# Nanobody variants against an LXG domain-containing protein

Target, an LXG domain-containing protein: MFSKTPVELLLKDFSNLLNKCQSCFDLVTTRRYNEYLAILTTAEAYALAEKAYIRCDQNVELQTQEVADFVNAFDEFYFELKQILFHDNDDLVSFAACLKRMQDEYEGLTASFDLL

Starting nanobody, numbered sequentially rather than by an antibody scheme: EVQLVESGGGLVQPGRSLTLSCAASGSLDRFARYGWYRQAPGKQRELVAAIGPHMTQYADSVKGRFTISRDNAKNSIYLQMNSLRPEDTALYYCARRDSSSKTYDYWGQGTQVTVSS

The two are predicted to dock like this:
């Protein structure tokens, strides 16, 4: 019986997180979006991120610059999302750039997976 | 514009401890990773430790001996160096990494650490 490696599990965590962040983005960029649903979806995104943080903390091989770059991209996205939801921020350009960075960092991680 | 100023270097005996400080000219960027790098004569600069909002990283050679920390109220990054060895002798730099560009745009001037009998 073979179990999944910590890297494989982390990449799944990040994929789930990225999909949830895309949902948050789609919600809050819709005109007159449902604020209740956006807040709930944001909370779900953070819960997925926390799962990934725990996995990184428990597995030293995941404590790399490339993993940190993805985590940092999410932190910026999450901060911008909260500004939109709770602080009347309308800088959607920065918000979209944060999502793009998350996507790019994820693609870079998956590409490097074959070299581990 | 960000300025980073290191302090706390010096001459110490093997086995002793030293704390390096990195003071930023303004508030630390809440999203940036800050790192300590070192360079011994004739060698390439190498990462010693880095700290971001949710994750730390250490070089294998310093794990268990060095601890990086961040104090946002004091706009400072610290490196606690325990059980120092002659191999830790180097010029230590504080730096800020921009994850988007993946470059180190801001560097301090360096502080010398010499571990010698």
């Amino acid at each position: 019986m073979f179990s999944k490696t910590p890297v494989e599990l982390l990449l799944k965590d990040f994929s789930n997180l990225l999909n949830k962040c895309q949902s948050c983005f789609d919600l809050v960029t819709t005109r007159r979006y449902n604020e209740y649903l956006a807040i709930l979806t944001t909370a779900e995104a953070y819960a997925l991120a926390e799962k990934a943080y725990i996995r990184c903390d428990q597995n030293v091989e995941l404590q790399t610059q490339e993993v940190a770059d993805f985590v940092n991209a999410f932190d910026e996205f999450y901060f911008e999302l909260k500004q939109i939801l709770f602080h009347d921020n309308d800088d959607l350009v920065s918000f979209a750039a944060c999502l793009k960075r998350m996507q790019d960092e994820y693609e870079g991680l998956t590409a490097s997976f074959d070299l581990l | 514009e960000v300025q980073l100023v290191e302090s706390g270097g010096g001459l110490v005996q093997p086995g002793r401890s030293l704390t390096l400080s990195c003071a930023a000219s303004g508030s630390l960027d809440r999203f940036a990773r800050y790192g300590w790098y070192r360079q011994a004569p004739g060698k390439q600069r190498e990462l010693v430790a880095a700290i971001g909002p949710h994750m730390t990283q250490y070089a294998d050679s310093v794990k268990g001996r060095f601890t990086i920390s961040r104090d946002n109220a004091k706009n400072s990054i610290y490196l606690q160096m325990n059980s120092l060895r002659p191999e830790d002798t180097a010029l230590y730099y504080c730096a800020r990494r921009d994850s988007s560009s993946k470059t180190y745009d801001y560097w301090g001037q360096g502080t010398q650490v010499t571990v010698s009998s």

All structures and outcomes here are computed predictions, with no experiment behind them.

## 1. Phe31Tyr, Arg33Tyr, Ser100Ile

With Phe31Tyr, Arg33Tyr and Ser100Ile, the nanobody ranked lower than the start, which remained the running best. In CDR1, Phe31 had rested against the target's Asp75, Glu76 and Phe79, and Arg33 against its Ala68, while Ser100 in CDR3 only grazed target Arg101. The variant could not be placed reliably, and no single mutation can be blamed.

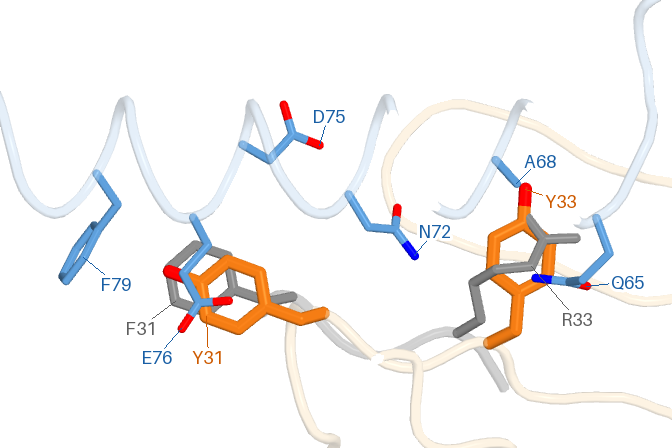
Phe31Tyr and Arg33Tyr near target Ala68, Asp75 and Phe79, with old side chains gray, new ones orange and target residues blue. In every panel, a dashed line is a polar contact in that particular model; the text follows the consensus of the predictions, so the two can differ.

## 2. Tyr104Leu

Tyr104Leu was predicted to be advantageous and became the running best. This CDR3 tyrosine had only brushed target Gln65, and the leucine made no lasting contact. Nearby, binder Lys102 gained packing and a salt bridge with target Asp69, so the benefit may have come indirectly, from the loop settling differently.

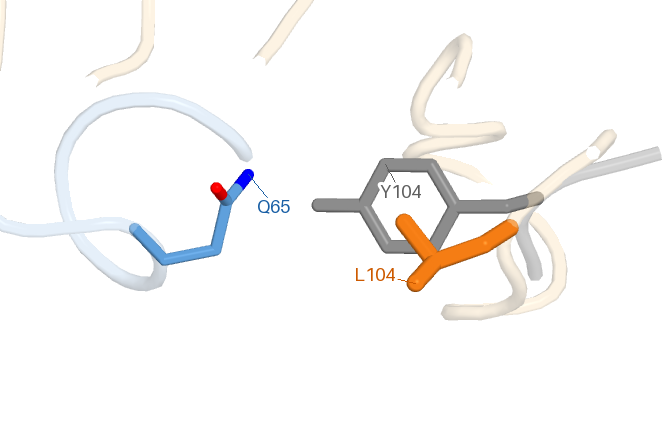
Tyr104Leu beside target Gln65.

## 3. Arg33Gln, Gln57Leu, Ser100Gly

Together, Arg33Gln, Gln57Leu and Ser100Gly ranked higher, and all were carried forward. Gln33 kept the arginine's hydrogen bond to target Gln65 but gave up its contact with Ala68. In CDR2, Leu57 lay against target Gln63 and Thr64, as the glutamine had, and also reached Gln65. Gly100 stayed peripheral, while target Asp69 lost a hydrogen bond from binder Ser99 and its packing with Lys102. Broader packing at position 57 may have helped, but its share was never isolated.

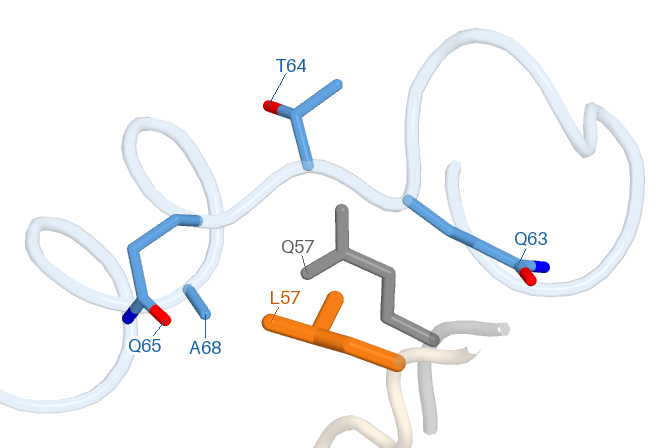
Gln57Leu with target Gln63, Thr64, Gln65 and Ala68.

## 4. Gln33His, Met55Lys, Arg97Leu

By the model, Gln33His, Met55Lys and Arg97Leu made binding far less likely, and they were dropped. No dependable complex emerged. Met55 had occupied a largely nonpolar patch formed by target Cys56, Gln63, Val67 and Ala68, Arg97 had formed a salt bridge with target Asp69, and Gln33 had bonded to target Gln65. Putting a charge on that patch and removing the ion pair could both have been costly.

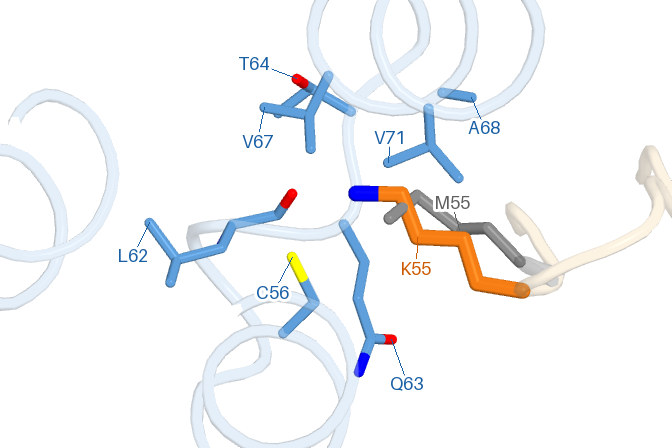
Met55Lys laid onto the earlier design's pose, near target Cys56, Val67 and Ala68.

## 5. Leu28Ser, His54Arg, Met55Phe

The variant carrying Leu28Ser, His54Arg and Met55Phe ranked lower and was set aside. His54 had hydrogen-bonded to target Tyr53 and Asp75. Arg54 still lay against Tyr53 and Val71 but traded those bonds for a salt bridge with target Glu50. Phe55 stayed on the nonpolar patch, and position 28 had no stable contact either way. Binder Ser99 also lost its hydrogen bond to target Asn72, so the bulkier CDR2 may have disturbed the wider fit.

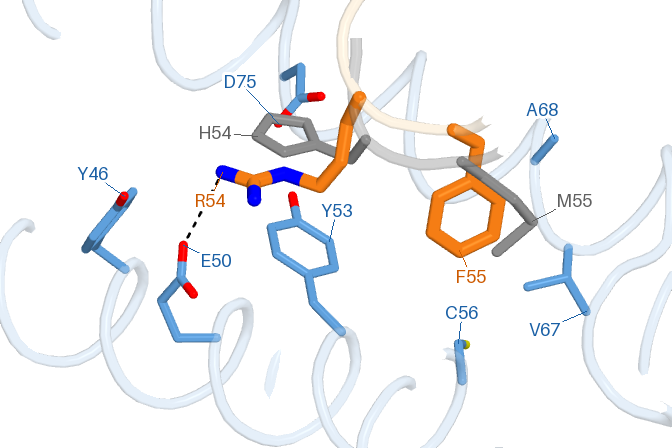
Met55Phe and His54Arg among target Glu50, Tyr53, Cys56, Val67 and Asp75.

## 6. Phe31Tyr, Gln33Asn, His54Ala

Combining Phe31Tyr, Gln33Asn and His54Ala was predicted to be severely damaging, so the running best stood. The model found no convincing placement. Alanine cannot reproduce the histidine's hydrogen bonds to target Tyr53 and Asp75, and the shorter Asn33 may not reach target Gln65, though both explanations rest on the old contacts alone.

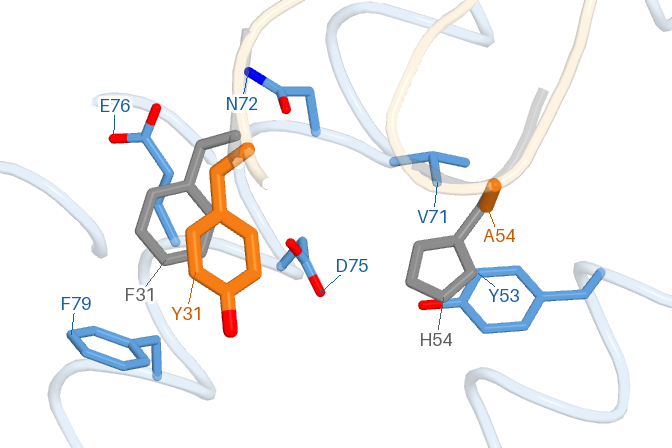
Phe31Tyr and His54Ala superimposed on the earlier design's pose, with target Tyr53, Asp75 and Phe79.

## 7. Gln33Glu

Gln33Glu was predicted to be tolerated, but offered no gain and was not kept. Glutamate has nearly the shape of glutamine and can also accept a hydrogen bond, which probably explains why the link to target Gln65 survived. The backbone hydrogen bond from binder Phe31 to target Asn72 disappeared without evident cost.

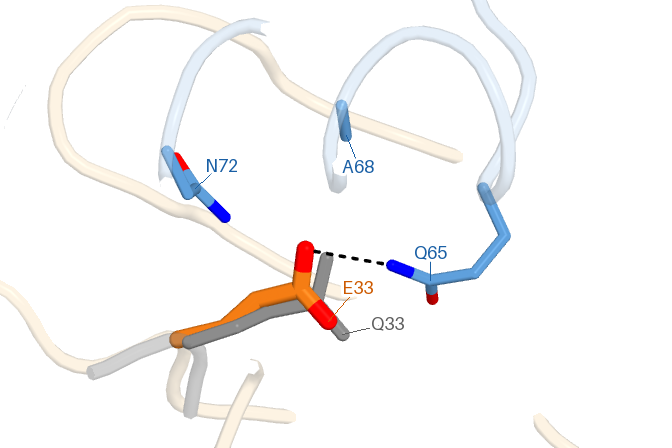
Gln33Glu near target Gln65, Ala68 and Asn72.

## 8. Phe31Met, His54Leu, Leu57Asn

A lower rank followed from Phe31Met, His54Leu and Leu57Asn, and none was retained. The nanobody sat differently on the target. Met31 moved to target Tyr46, Ala49, Glu50 and Tyr53, Leu54 took over the patch that binder Met55 had covered, and Asn57 had no regular partner. Replacing a polar ring with leucine may have drawn position 54 toward the more hydrophobic surface.

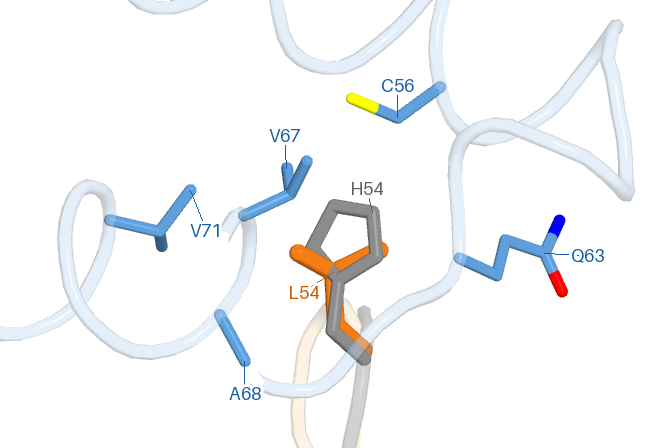
His54Leu with the old binder laid onto the new pose, by target Cys56, Val67, Ala68 and Val71.

## 9. Leu57Tyr

Leu57Tyr ranked far lower, so leucine stayed. The tyrosine kept the contacts with target Gln63, Thr64 and Gln65, reached Ala68 and hydrogen-bonded to Gln65. Binder Gln33 switched its hydrogen bond from target Gln65 to Asp69, while binder Arg97 gained one to Gln65. These contacts do not explain so large a drop, and they show that extra interactions need not improve a design.

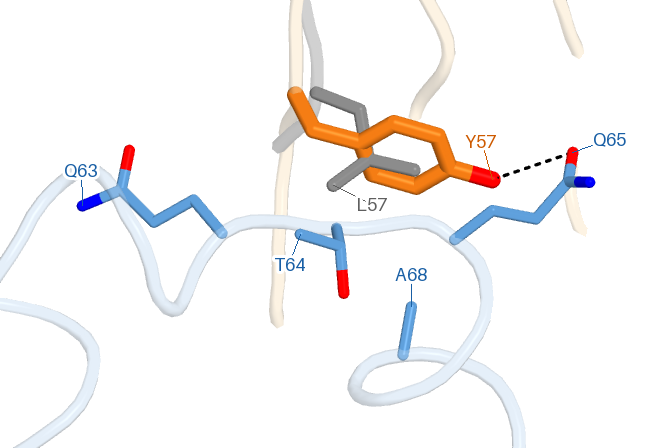
Leu57Tyr against target Gln63, Thr64, Gln65 and Ala68.

## 10. Phe31Tyr

On its own, Phe31Tyr ranked about level with the running best and was not adopted. Tyr31 still lay against target Asp75 and Phe79, although it lost the Glu76 contact and the backbone hydrogen bond to Asn72. This suggests that the accompanying mutations mattered more in variants 1 and 6.

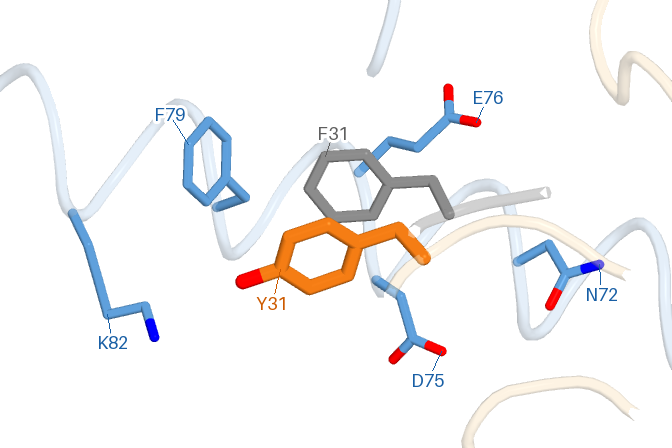
Phe31Tyr with target Asn72, Asp75, Glu76 and Phe79.

## 11. Phe31Ile, Gly100Lys, Lys102Tyr

The model rated a variant with Phe31Ile, Gly100Lys and Lys102Tyr less likely to bind, and it was discarded. Lys102 had formed salt bridges with target Asp69 and Glu105. Tyr102 touched Asp69 and Arg101 and hydrogen-bonded to Glu105, but lacked the charge, a plausible source of the loss. Ile31 retained only target Glu76, and Lys100 merely skimmed the surface. Binder Arg30 and His54 also lost packing.

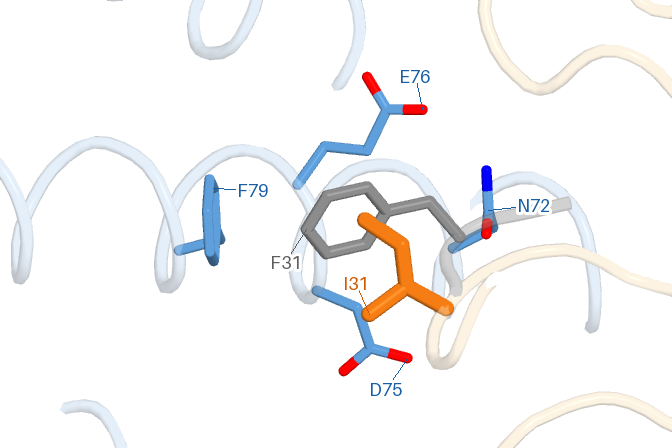
Phe31Ile near target Asn72, Asp75, Glu76 and Phe79.

## 12. Phe31Lys, Gln33His, Ser99Tyr

Phe31Lys, Gln33His and Ser99Tyr were predicted to be very damaging as a set and went no further. Lys31 hardly reached target Asn72 and Phe79, and His33 lost the hydrogen bond to target Gln65. Ser99 had hydrogen-bonded to target Asn72 and Glu76, whereas Tyr99 simply leaned on Asn72 and Arg101. Weakening CDR1 and CDR3 contacts together probably added up.

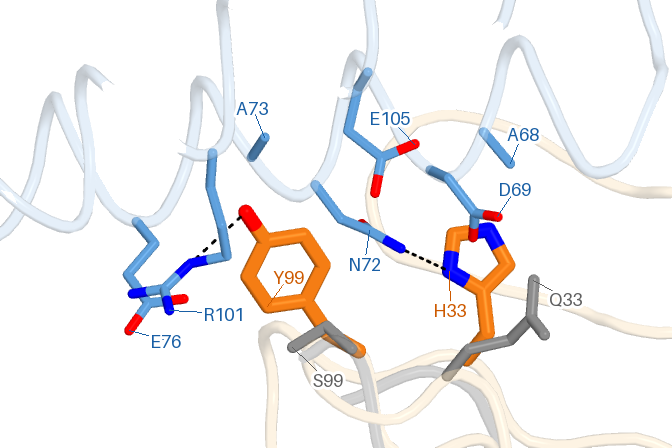
Ser99Tyr and Gln33His among target Ala68, Asn72, Glu76 and Arg101.

## 13. Gly52Leu

Gly52Leu made binding more likely, by the model, and joined the running best. This CDR2 glycine had made no consistent contact, whereas leucine reached target Ala68 and Asn72. The added side chain probably filled unused space against the helix, outweighing the loss of packing between binder His54 and target Val71.

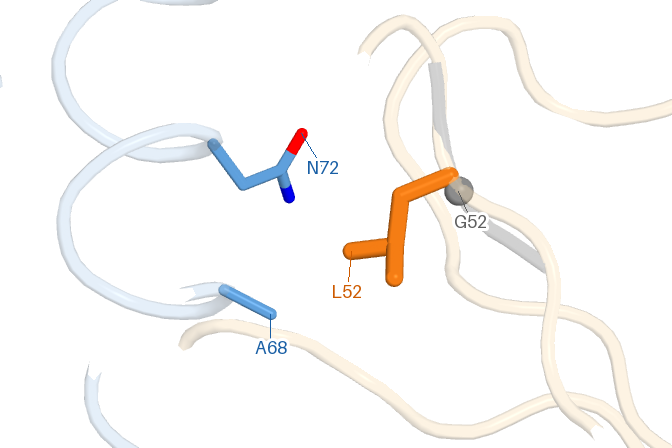
Gly52Leu beside target Ala68 and Asn72.

## 14. Arg97Ser

Arg97Ser ranked lower and was not kept. The arginine had lain along target Gln65 and paired with Asp69, while serine engaged neither. Binder Lys102 picked up packing against Asp69, apparently too little to replace a long, positively charged side chain.

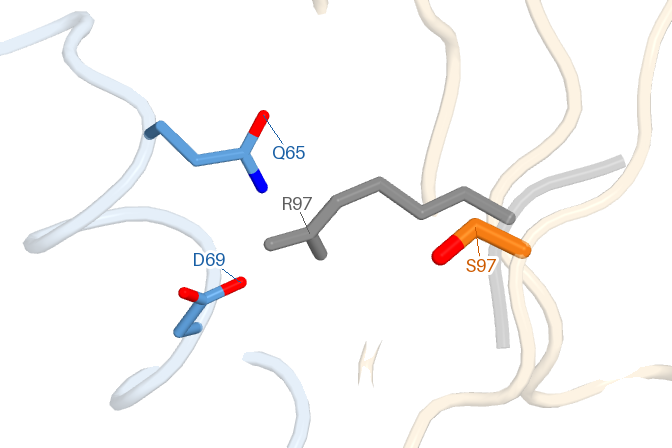
Arg97Ser with target Gln65 and Asp69.

## 15. Phe31Ile

The ranking hardly moved with Phe31Ile alone, and phenylalanine was retained. Isoleucine preserved the backbone hydrogen bond to target Asn72 and the contacts with Asp75, Glu76 and Phe79, so an aromatic ring seemed unnecessary. Binder Arg30 lost touch with target Phe79, as did Leu52 with Asn72, and His54 lost its hydrogen bond to Asp75, all without a clear penalty.

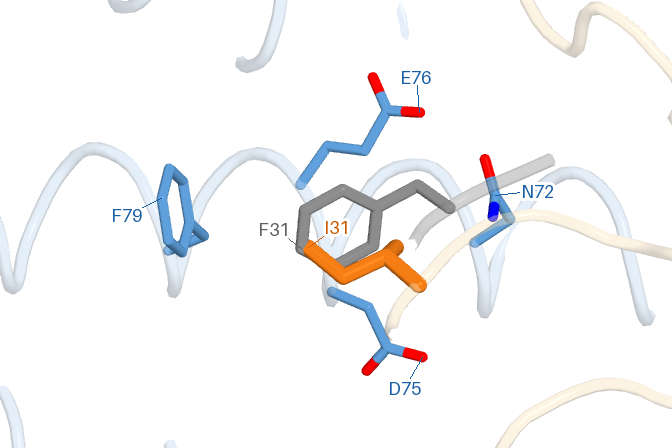
Phe31Ile alongside target Asn72, Asp75, Glu76 and Phe79.

## 16. Arg97Tyr

Arg97Tyr was predicted to be damaging, leaving the running best unchanged. Tyrosine kept the contact with target Gln65 but could not form the salt bridge to Asp69. Binder Ser99 gained contacts with target Asp69 and Asn72, while Leu52 and His54 lost some packing. Since small and large neutral replacements both fell short, charge was probably what mattered here.

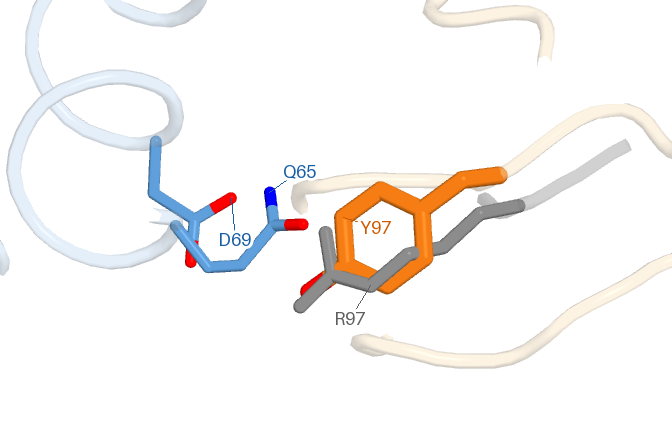
Arg97Tyr near target Gln65 and Asp69.

## 17. Phe31Tyr, Met55Asp, Thr56Ala

With Phe31Tyr, Met55Asp and Thr56Ala, the design ranked far lower and was dropped. It had no trustworthy binding arrangement. Tyr31 had been tolerated earlier, and Thr56 had only brushed target Gln63. Suspicion therefore falls on Asp55, whose carboxylate would be costly to strip of water against target Cys56, Val67 and Ala68.

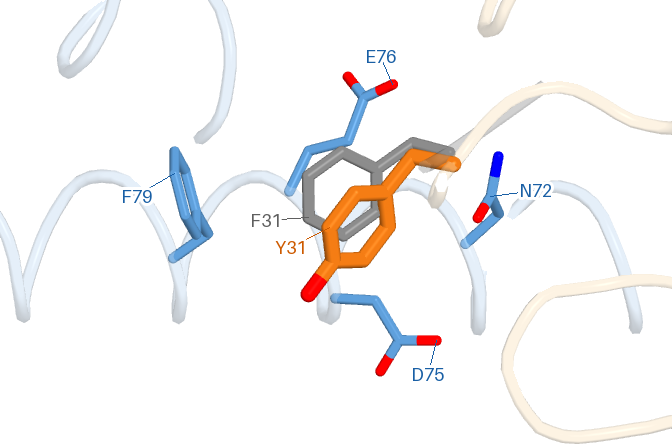
Phe31Tyr overlaid on the earlier design's pose, near target Asp75, Glu76 and Phe79.

## 18. Met55Ser

Met55Ser alone left the nanobody far less likely to bind, by the model, and methionine stayed. The variant could not be positioned with any confidence. Serine adds no charge, so losing the hydrophobic cover over target Cys56, Val67 and Ala68 appeared sufficient to undo the predicted interface.

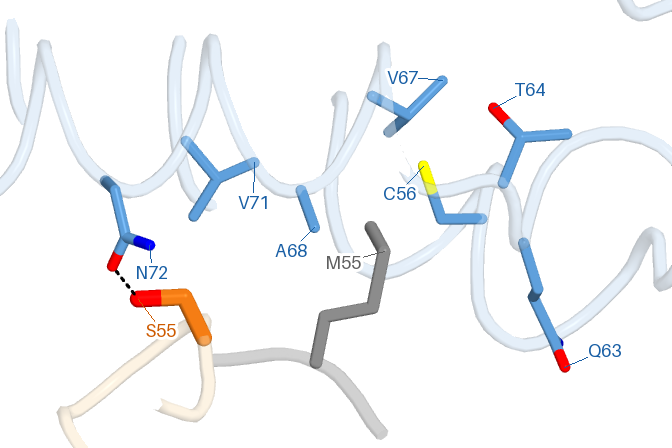
Met55Ser with target Cys56, Val67, Ala68 and Val71.

## The overall best and what the predictions favor

Variant 13 was the overall best, carrying Arg33Gln, Gly52Leu, Gln57Leu, Ser100Gly and Tyr104Leu. It ranked far higher than the start, and its interface was predicted with confidence.

Final sequence: EVQLVESGGGLVQPGRSLTLSCAASGSLDRFAQYGWYRQAPGKQRELVAAILPHMTLYADSVKGRFTISRDNAKNSIYLQMNSLRPEDTALYYCARRDSGSKTLDYWGQGTQVTVSS

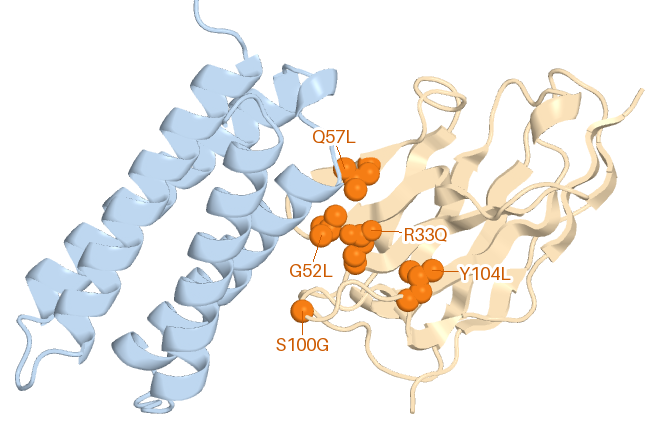
The final complex, with the target pale blue, the binder pale orange and side chains that differ from the start as orange spheres.

On this mostly helical site, the predictions favor nonpolar, nonaromatic side chains at three CDR2 positions: Met55 on target Cys56, Val67 and Ala68, Leu52 against Ala68 and Asn72, and Leu57 along Gln63 to Gln65. They also favor positive charge in CDR3, with Arg97 facing target Asp69 and Lys102 bridging Asp69 and Glu105, and they prefer leucine to tyrosine at nearby position 104.

Polar contacts complete the modelled interface: His54 at target Tyr53 and Asp75, Ser99 at target Asn72, and glutamine or glutamate at position 33 for target Gln65. The case for His54, Ser99 and Lys102 is less certain, because they changed only in combinations. Binder position 31, beside target Phe79, accepts phenylalanine, tyrosine or isoleucine. The predictions argue most clearly against a small polar or charged residue at binder position 55, tyrosine at 57 and loss of the positive charge at 97.